Engineer: The target is a bacterial DUF4926 domain-containing protein.

Target sequence: MIAEHDTVVLTTAIAEHGLQAGDVGTVVHAYPDAQAFEVEFVSGDGSTVAVVTVEAGGVRPVAGSEILHVRNLPAST

Starting antibody Fv, with each chain numbered sequentially: VH: QVQLVQSGAEVKKPGSSVKVSCKASGYTLTDYSTHWVRQAPGQGLEWIGWINTFYGKTEYNEKFKGKATITADESTNTAYMELSSLRSEDTAVYYCARTSLPPRLDYWGQGTLVTVSS VL: DIQMTQSPSTLSASVGDRVTITCRSSQSLSNYYGINFLEWYQQKPGKAPKLLIYKASNLQSGVPARFSGSGSGTEFTLTISSLQPDDFATYYCFQNKSYPLTFGQGTKVEVK

Analyst: Every structure and effect here is a prediction, with no binding measurements behind it.

Engineer: The first variant is heavy Y55H. The tyrosine rests against target M1, A34 and A56 and hydrogen-bonds to the A56 backbone. What happens?

Analyst: Predicted affinity decreases sharply. No reliable binding arrangement emerges, so the new contacts are unknown. The smaller ring may be unable to span the same patch.

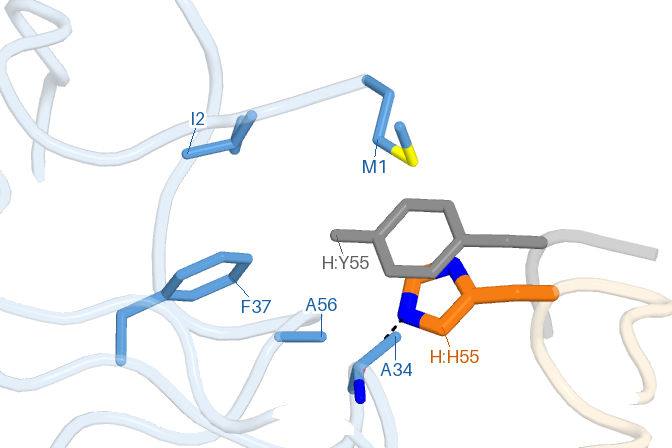
Heavy Y55H near target M1, A34 and A56, with the old side chain gray, the new one orange and target residues blue. Here and below, any dashes link polar atoms that lie close in one sampled model; only those that persist from model to model count as bonds in the text.

Engineer: What about light Y99N, in CDR-L3? That tyrosine only grazes target P32.

Analyst: The modelled interaction gets much stronger, and this becomes the running best. Asparagine sits against target P32 and hydrogen-bonds to its backbone. A proline backbone can only accept a hydrogen bond, so a short amide donor probably suits it well.

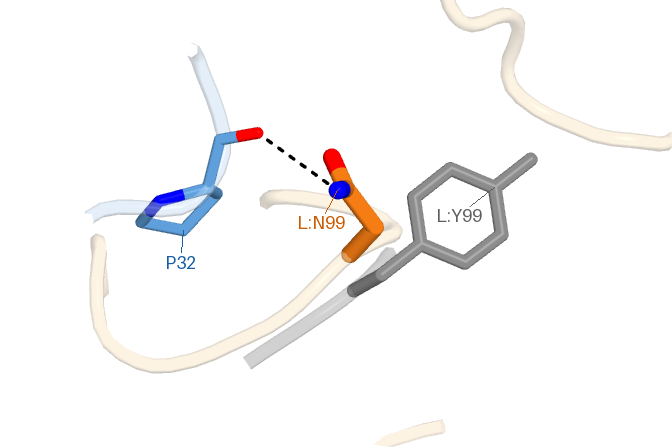
Light Y99N beside target P32.

Engineer: Next come heavy F54E and light S98L. The phenylalanine covers target A56 and G57, while the serine brushes target P32.

Analyst: Predicted affinity is essentially unchanged, and neither is kept. Glutamate finds no lasting contact, leucine still just brushes the proline, and heavy T99 loses its hydrogen bond to target D33. The contacts don't explain why those losses cost so little.

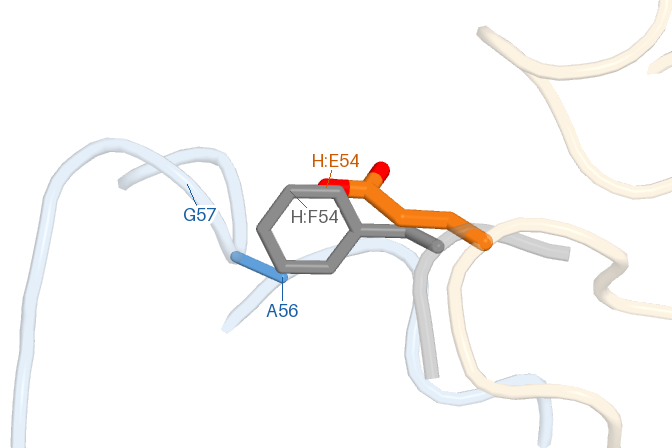
Heavy F54E with target A56 and G57.

Engineer: How about heavy Y32H with heavy S33A, in CDR-H1? The tyrosine leans on target Q35. The serine touches and hydrogen-bonds to target D33, and its backbone bonds to target Q35.

Analyst: The predicted effect is positive, and both enter the running best. Histidine hardly reaches target Q35. Alanine keeps the backbone bond and the packing but gives up the hydrogen bond to target D33, which heavy T99 now also packs against. The loops may fit more snugly, though neither replacement can be credited alone.

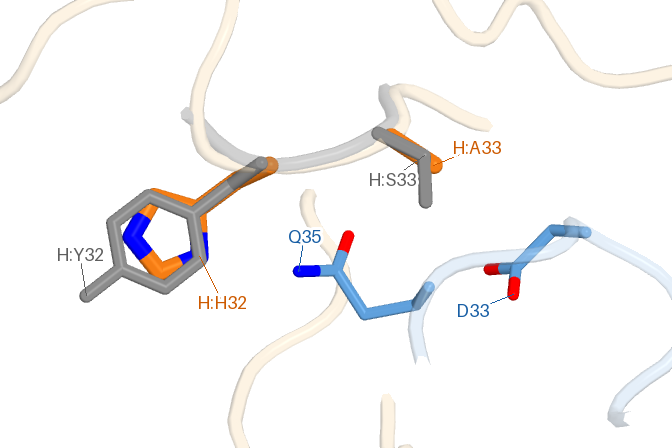
Heavy S33A and Y32H with target D33 and Q35.

Engineer: Now take heavy T99H with light N99L. The threonine hydrogen-bonds to target D33 and touches it and Q35; the asparagine holds the target P32 backbone.

Analyst: The calculation strongly disfavors this pair and gives no dependable complex. Leucine cannot make the side-chain hydrogen bond, and histidine may crowd target D33. Either could be responsible.

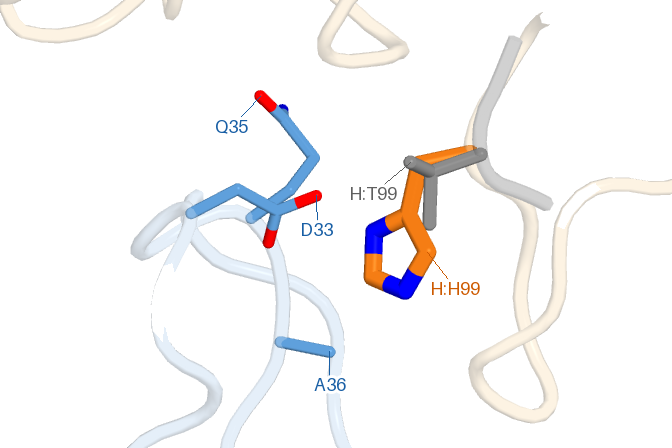
Heavy T99H with target D33, Q35 and A36.

Engineer: What does heavy Y55H do alongside heavy P102L? In the running best, the tyrosine touches target M1, A34, F37 and A56, and the proline skims target T53.

Analyst: The modelled interaction gets weaker. Histidine retains target M1 and A34, bonding to the latter's backbone, but misses F37 and A56. Heavy F54 loses its contacts, and heavy W50 its bond to the target P32 backbone. Leucine does pack against target T53, which apparently cannot offset a loosened CDR-H2.

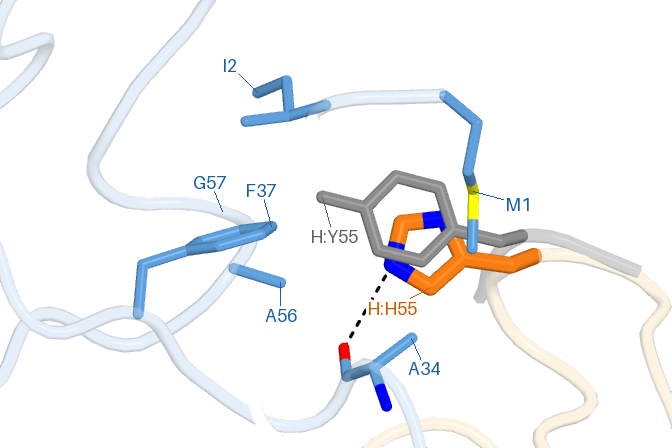
Heavy Y55H with target M1, A34, F37 and A56.

Engineer: And heavy Y55K with heavy P103S? The tyrosine covers that same patch, and this CDR-H3 proline nestles against target Y31, Q35 and A36.

Analyst: Here the predicted effect is strongly negative. Lysine only grazes target A34 and A56, and heavy F54 again comes away. Serine keeps target Y31 and hydrogen-bonds to D33, but loses Q35 and A36. Flexible or polar side chains probably fill these spaces less well than the two rings.

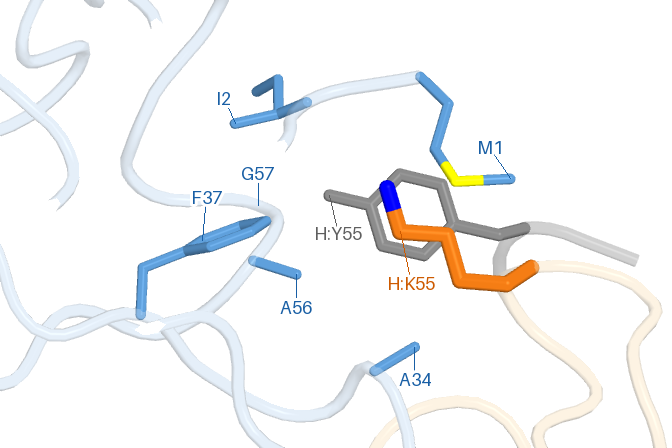
Heavy Y55K with target M1, A34, F37 and A56.

Engineer: Consider heavy N52D with heavy S100R. The asparagine hydrogen-bonds to the backbone of target D33 and A34, and the serine has slight contact with target Q35.

Analyst: Predicted affinity decreases steeply, with no trustworthy placement of the antibody. Aspartate lacks the amide donor and would bring negative charge near target D33. That is a plausible cause, but the bulky arginine could contribute too.

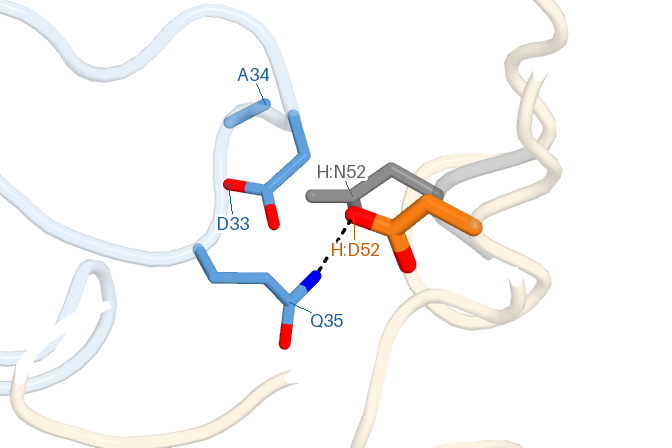
Heavy N52D with target D33, A34 and Q35.

Engineer: The next variant combines heavy P103F, at the proline against target Y31, Q35 and A36, with light N99A, at the asparagine bonded to target P32.

Analyst: The modelled interaction gets far weaker. Phenylalanine meets target Y31 and D33 but leaves Q35 and A36, and alanine makes no stable contact. Other heavy residues gain contacts with target Q35, while heavy T99 loses its own. A large ring may be rearranging the site just as the light chain loses an anchor.

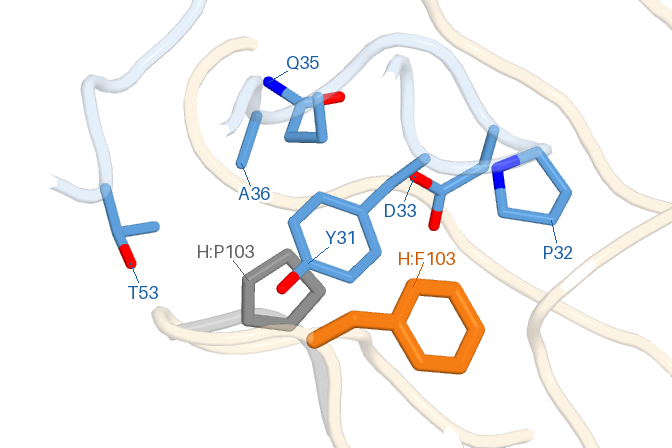
Heavy P103F with target Y31, D33, Q35 and A36.

Engineer: What about light I35M with light L101V? The isoleucine lies against target E38, and the leucine against target P32.

Analyst: This pair is favored by the calculation and joins the running best. Both new residues keep the same partners. Light N96 shifts from target Y31 to P32, while heavy W50 and light K55 lose hydrogen bonds to target P32 and T53, respectively. A subtly better fit is possible, but the contacts offer no clear explanation.

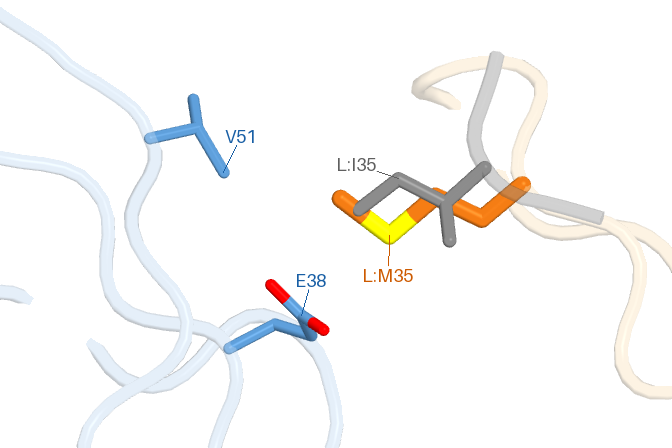
Light I35M with target E38 and V51.

Engineer: Then there is light Y33F with light N99D. The tyrosine packs against target V28, E40 and V51 and hydrogen-bonds to E40. The asparagine still bonds to target P32.

Analyst: Predicted affinity decreases. Both residues keep their packing but lose their hydrogen bonds, and light N96 leaves target P32. With the shapes so similar, the missing donors are the likely cause, in unknown proportions.

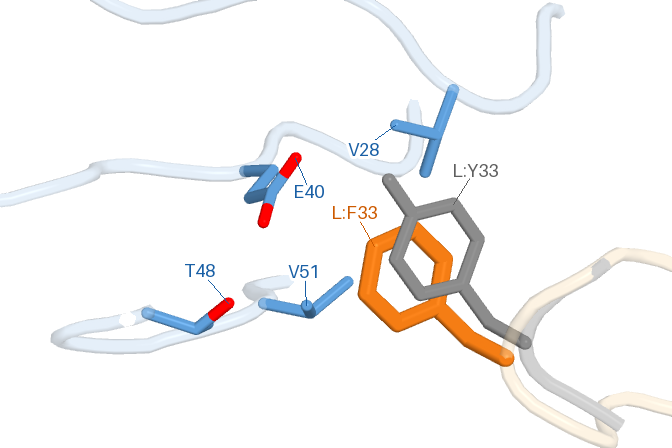
Light Y33F with target V28, E40 and V51.

Engineer: How do heavy N52S and light F37M fare? The asparagine grips the backbone of target D33 and A34, and the phenylalanine lies on target H29 and Y31.

Analyst: They are heavily disfavored by the calculation. Serine scarcely reaches target D33, both backbone bonds vanish, and heavy H35, F54 and Y55 each lose a contact. Methionine keeps both partners. I suspect serine is too short, although losing the aromatic ring may also matter.

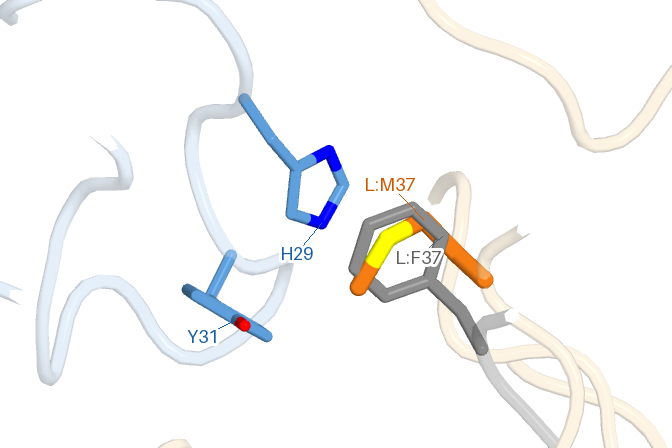
Light F37M with target H29 and Y31.

Engineer: Suppose we pair heavy F54M with light F37R. The heavy ring covers target A56 and G57, and the light ring target H29 and Y31.

Analyst: The predicted effect is large and negative. Methionine retains only target A56. Arginine touches and hydrogen-bonds to target H29 but loses Y31. Since heavy F54 was replaced earlier with little net effect, the light replacement is the likelier cause, perhaps because this spot suits a flat, nonpolar face.

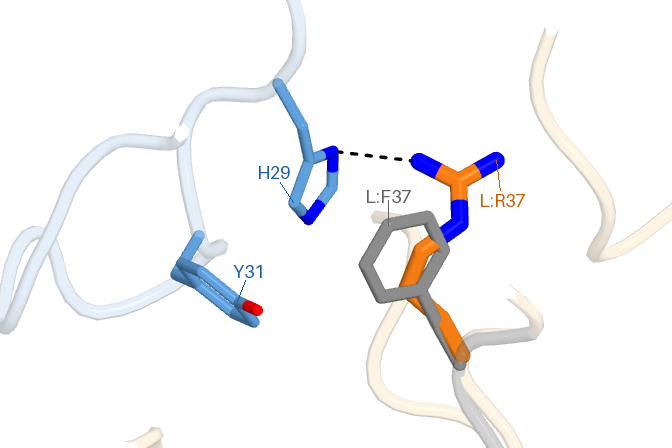
Light F37R with target H29 and Y31.

Engineer: What of heavy W50G with heavy S100R? The tryptophan lies across target P32 and D33, and the serine just skims target Q35.

Analyst: The modelled interaction gets substantially weaker. Neither new residue holds a steady contact. Heavy N52 trades its bond to the target D33 backbone for one to Q35, and heavy F54 and Y55 each lose a contact. Removing the large ring probably leaves a gap, though arginine's share is unresolved.

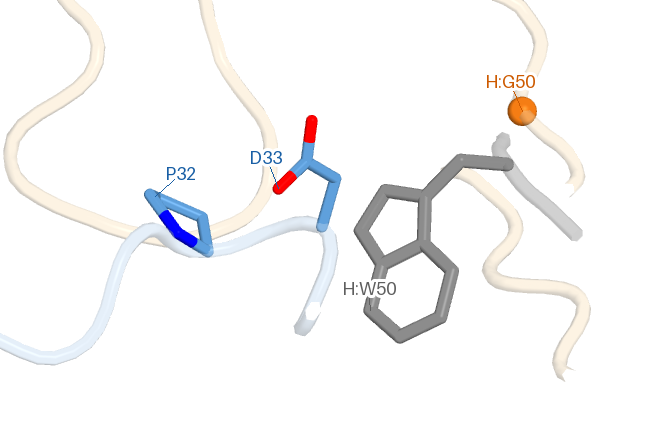
Heavy W50G with target P32 and D33.

Engineer: Next is light K97W alone. The lysine lightly touches target H29, A30 and P32.

Analyst: The predicted effect is about neutral, so lysine stays. Tryptophan packs against target H29, but this position seems too peripheral for that to add much.

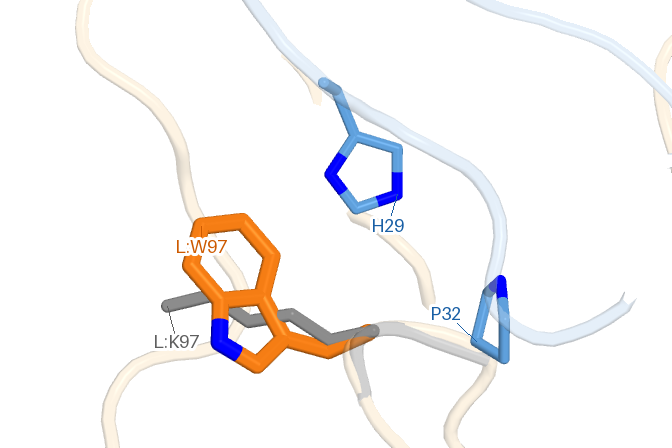
Light K97W with target H29 and P32.

Engineer: And heavy W50K by itself, replacing the ring over target P32 and D33?

Analyst: Predicted affinity decreases greatly, and no convincing complex forms. This isolates the position: even with target D33 nearby, a positive charge is no substitute. The broad ring surface is probably what counts.

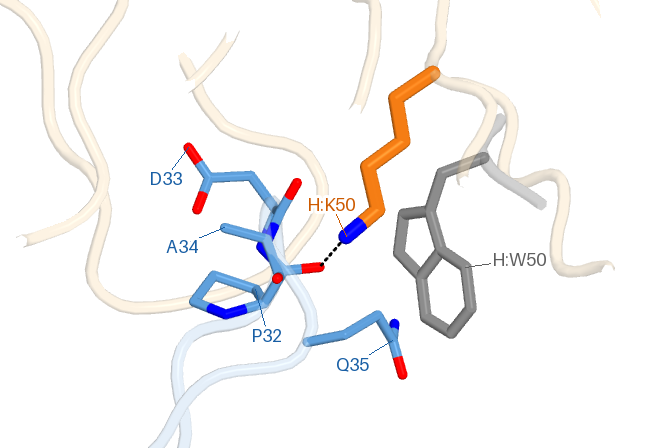
Heavy W50K with target P32, D33, A34 and Q35.

Engineer: What happens with light V101T? The valine touches target P32.

Analyst: The modelled interaction stays about the same, and valine remains. Threonine has a similar branched shape and keeps the contact, suggesting that size matters more here than polarity.

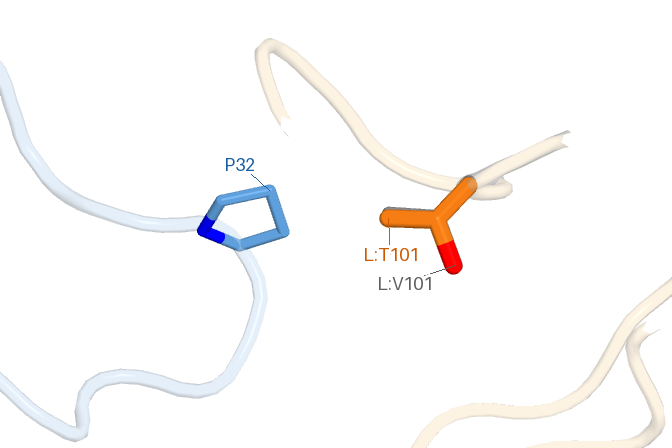
Light V101T beside target P32.

Engineer: Now heavy H32Y with light N99E. The histidine grazes target Q35, and the asparagine packs against target P32 and bonds to its backbone.

Analyst: The combination is disfavored by the calculation. The restored tyrosine packs against target Q35 again. Glutamate touches target P32 without the hydrogen bond, and light N96 loses its contact there. This echoes the aspartate variant and points to the missing donor, though the tyrosine could share the blame.

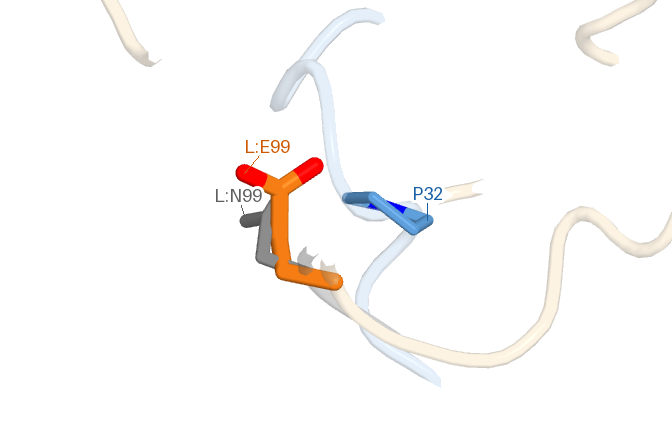
Light N99E beside target P32.

Engineer: Which design comes out best overall?

Analyst: The one carrying heavy Y32H and S33A with light I35M, Y99N and L101V. Its predicted affinity is far above that of the start, and its interface is modelled with confidence.

Final sequence: VH: QVQLVQSGAEVKKPGSSVKVSCKASGYTLTDHATHWVRQAPGQGLEWIGWINTFYGKTEYNEKFKGKATITADESTNTAYMELSSLRSEDTAVYYCARTSLPPRLDYWGQGTLVTVSS VL: DIQMTQSPSTLSASVGDRVTITCRSSQSLSNYYGMNFLEWYQQKPGKAPKLLIYKASNLQSGVPARFSGSGSGTEFTLTISSLQPDDFATYYCFQNKSNPVTFGQGTKVEVK

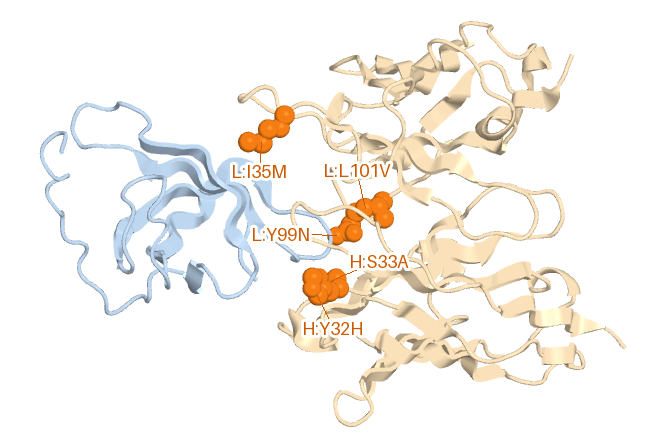
The whole final complex, with the target pale blue, the binder pale orange and side chains that differ from the start as orange spheres.

Engineer: So what does this target want from a binder?

Analyst: The predictions favor a close grip on the target loop from Y31 to Q35. Amide donors at light N99 and heavy N52 hold its backbone, the broad ring of heavy W50 covers target P32 and D33, and heavy H35 and T99 hydrogen-bond to target D33. Compact residues fit around them at heavy A33, heavy P103 and light V101.

On the flanks, they favor aromatics: heavy Y55 over target M1, A34, F37 and A56, light F37 on target H29 and Y31, and light Y33 with its hydroxyl on target E40. Light K55 forms a salt bridge with target E38, though it is never varied. Heavy 54 and light 97 and 98 appear more tolerant.

The predictions argue against acidic or donor-free side chains at the two asparagines, a shorter residue at heavy 52, bulk at heavy 99 or 103, and trading the key rings for smaller or charged residues. The evidence is firmest for light N99, heavy W50 and heavy Y55, where single replacements isolate the effect; most of the rest is inferred from pairs.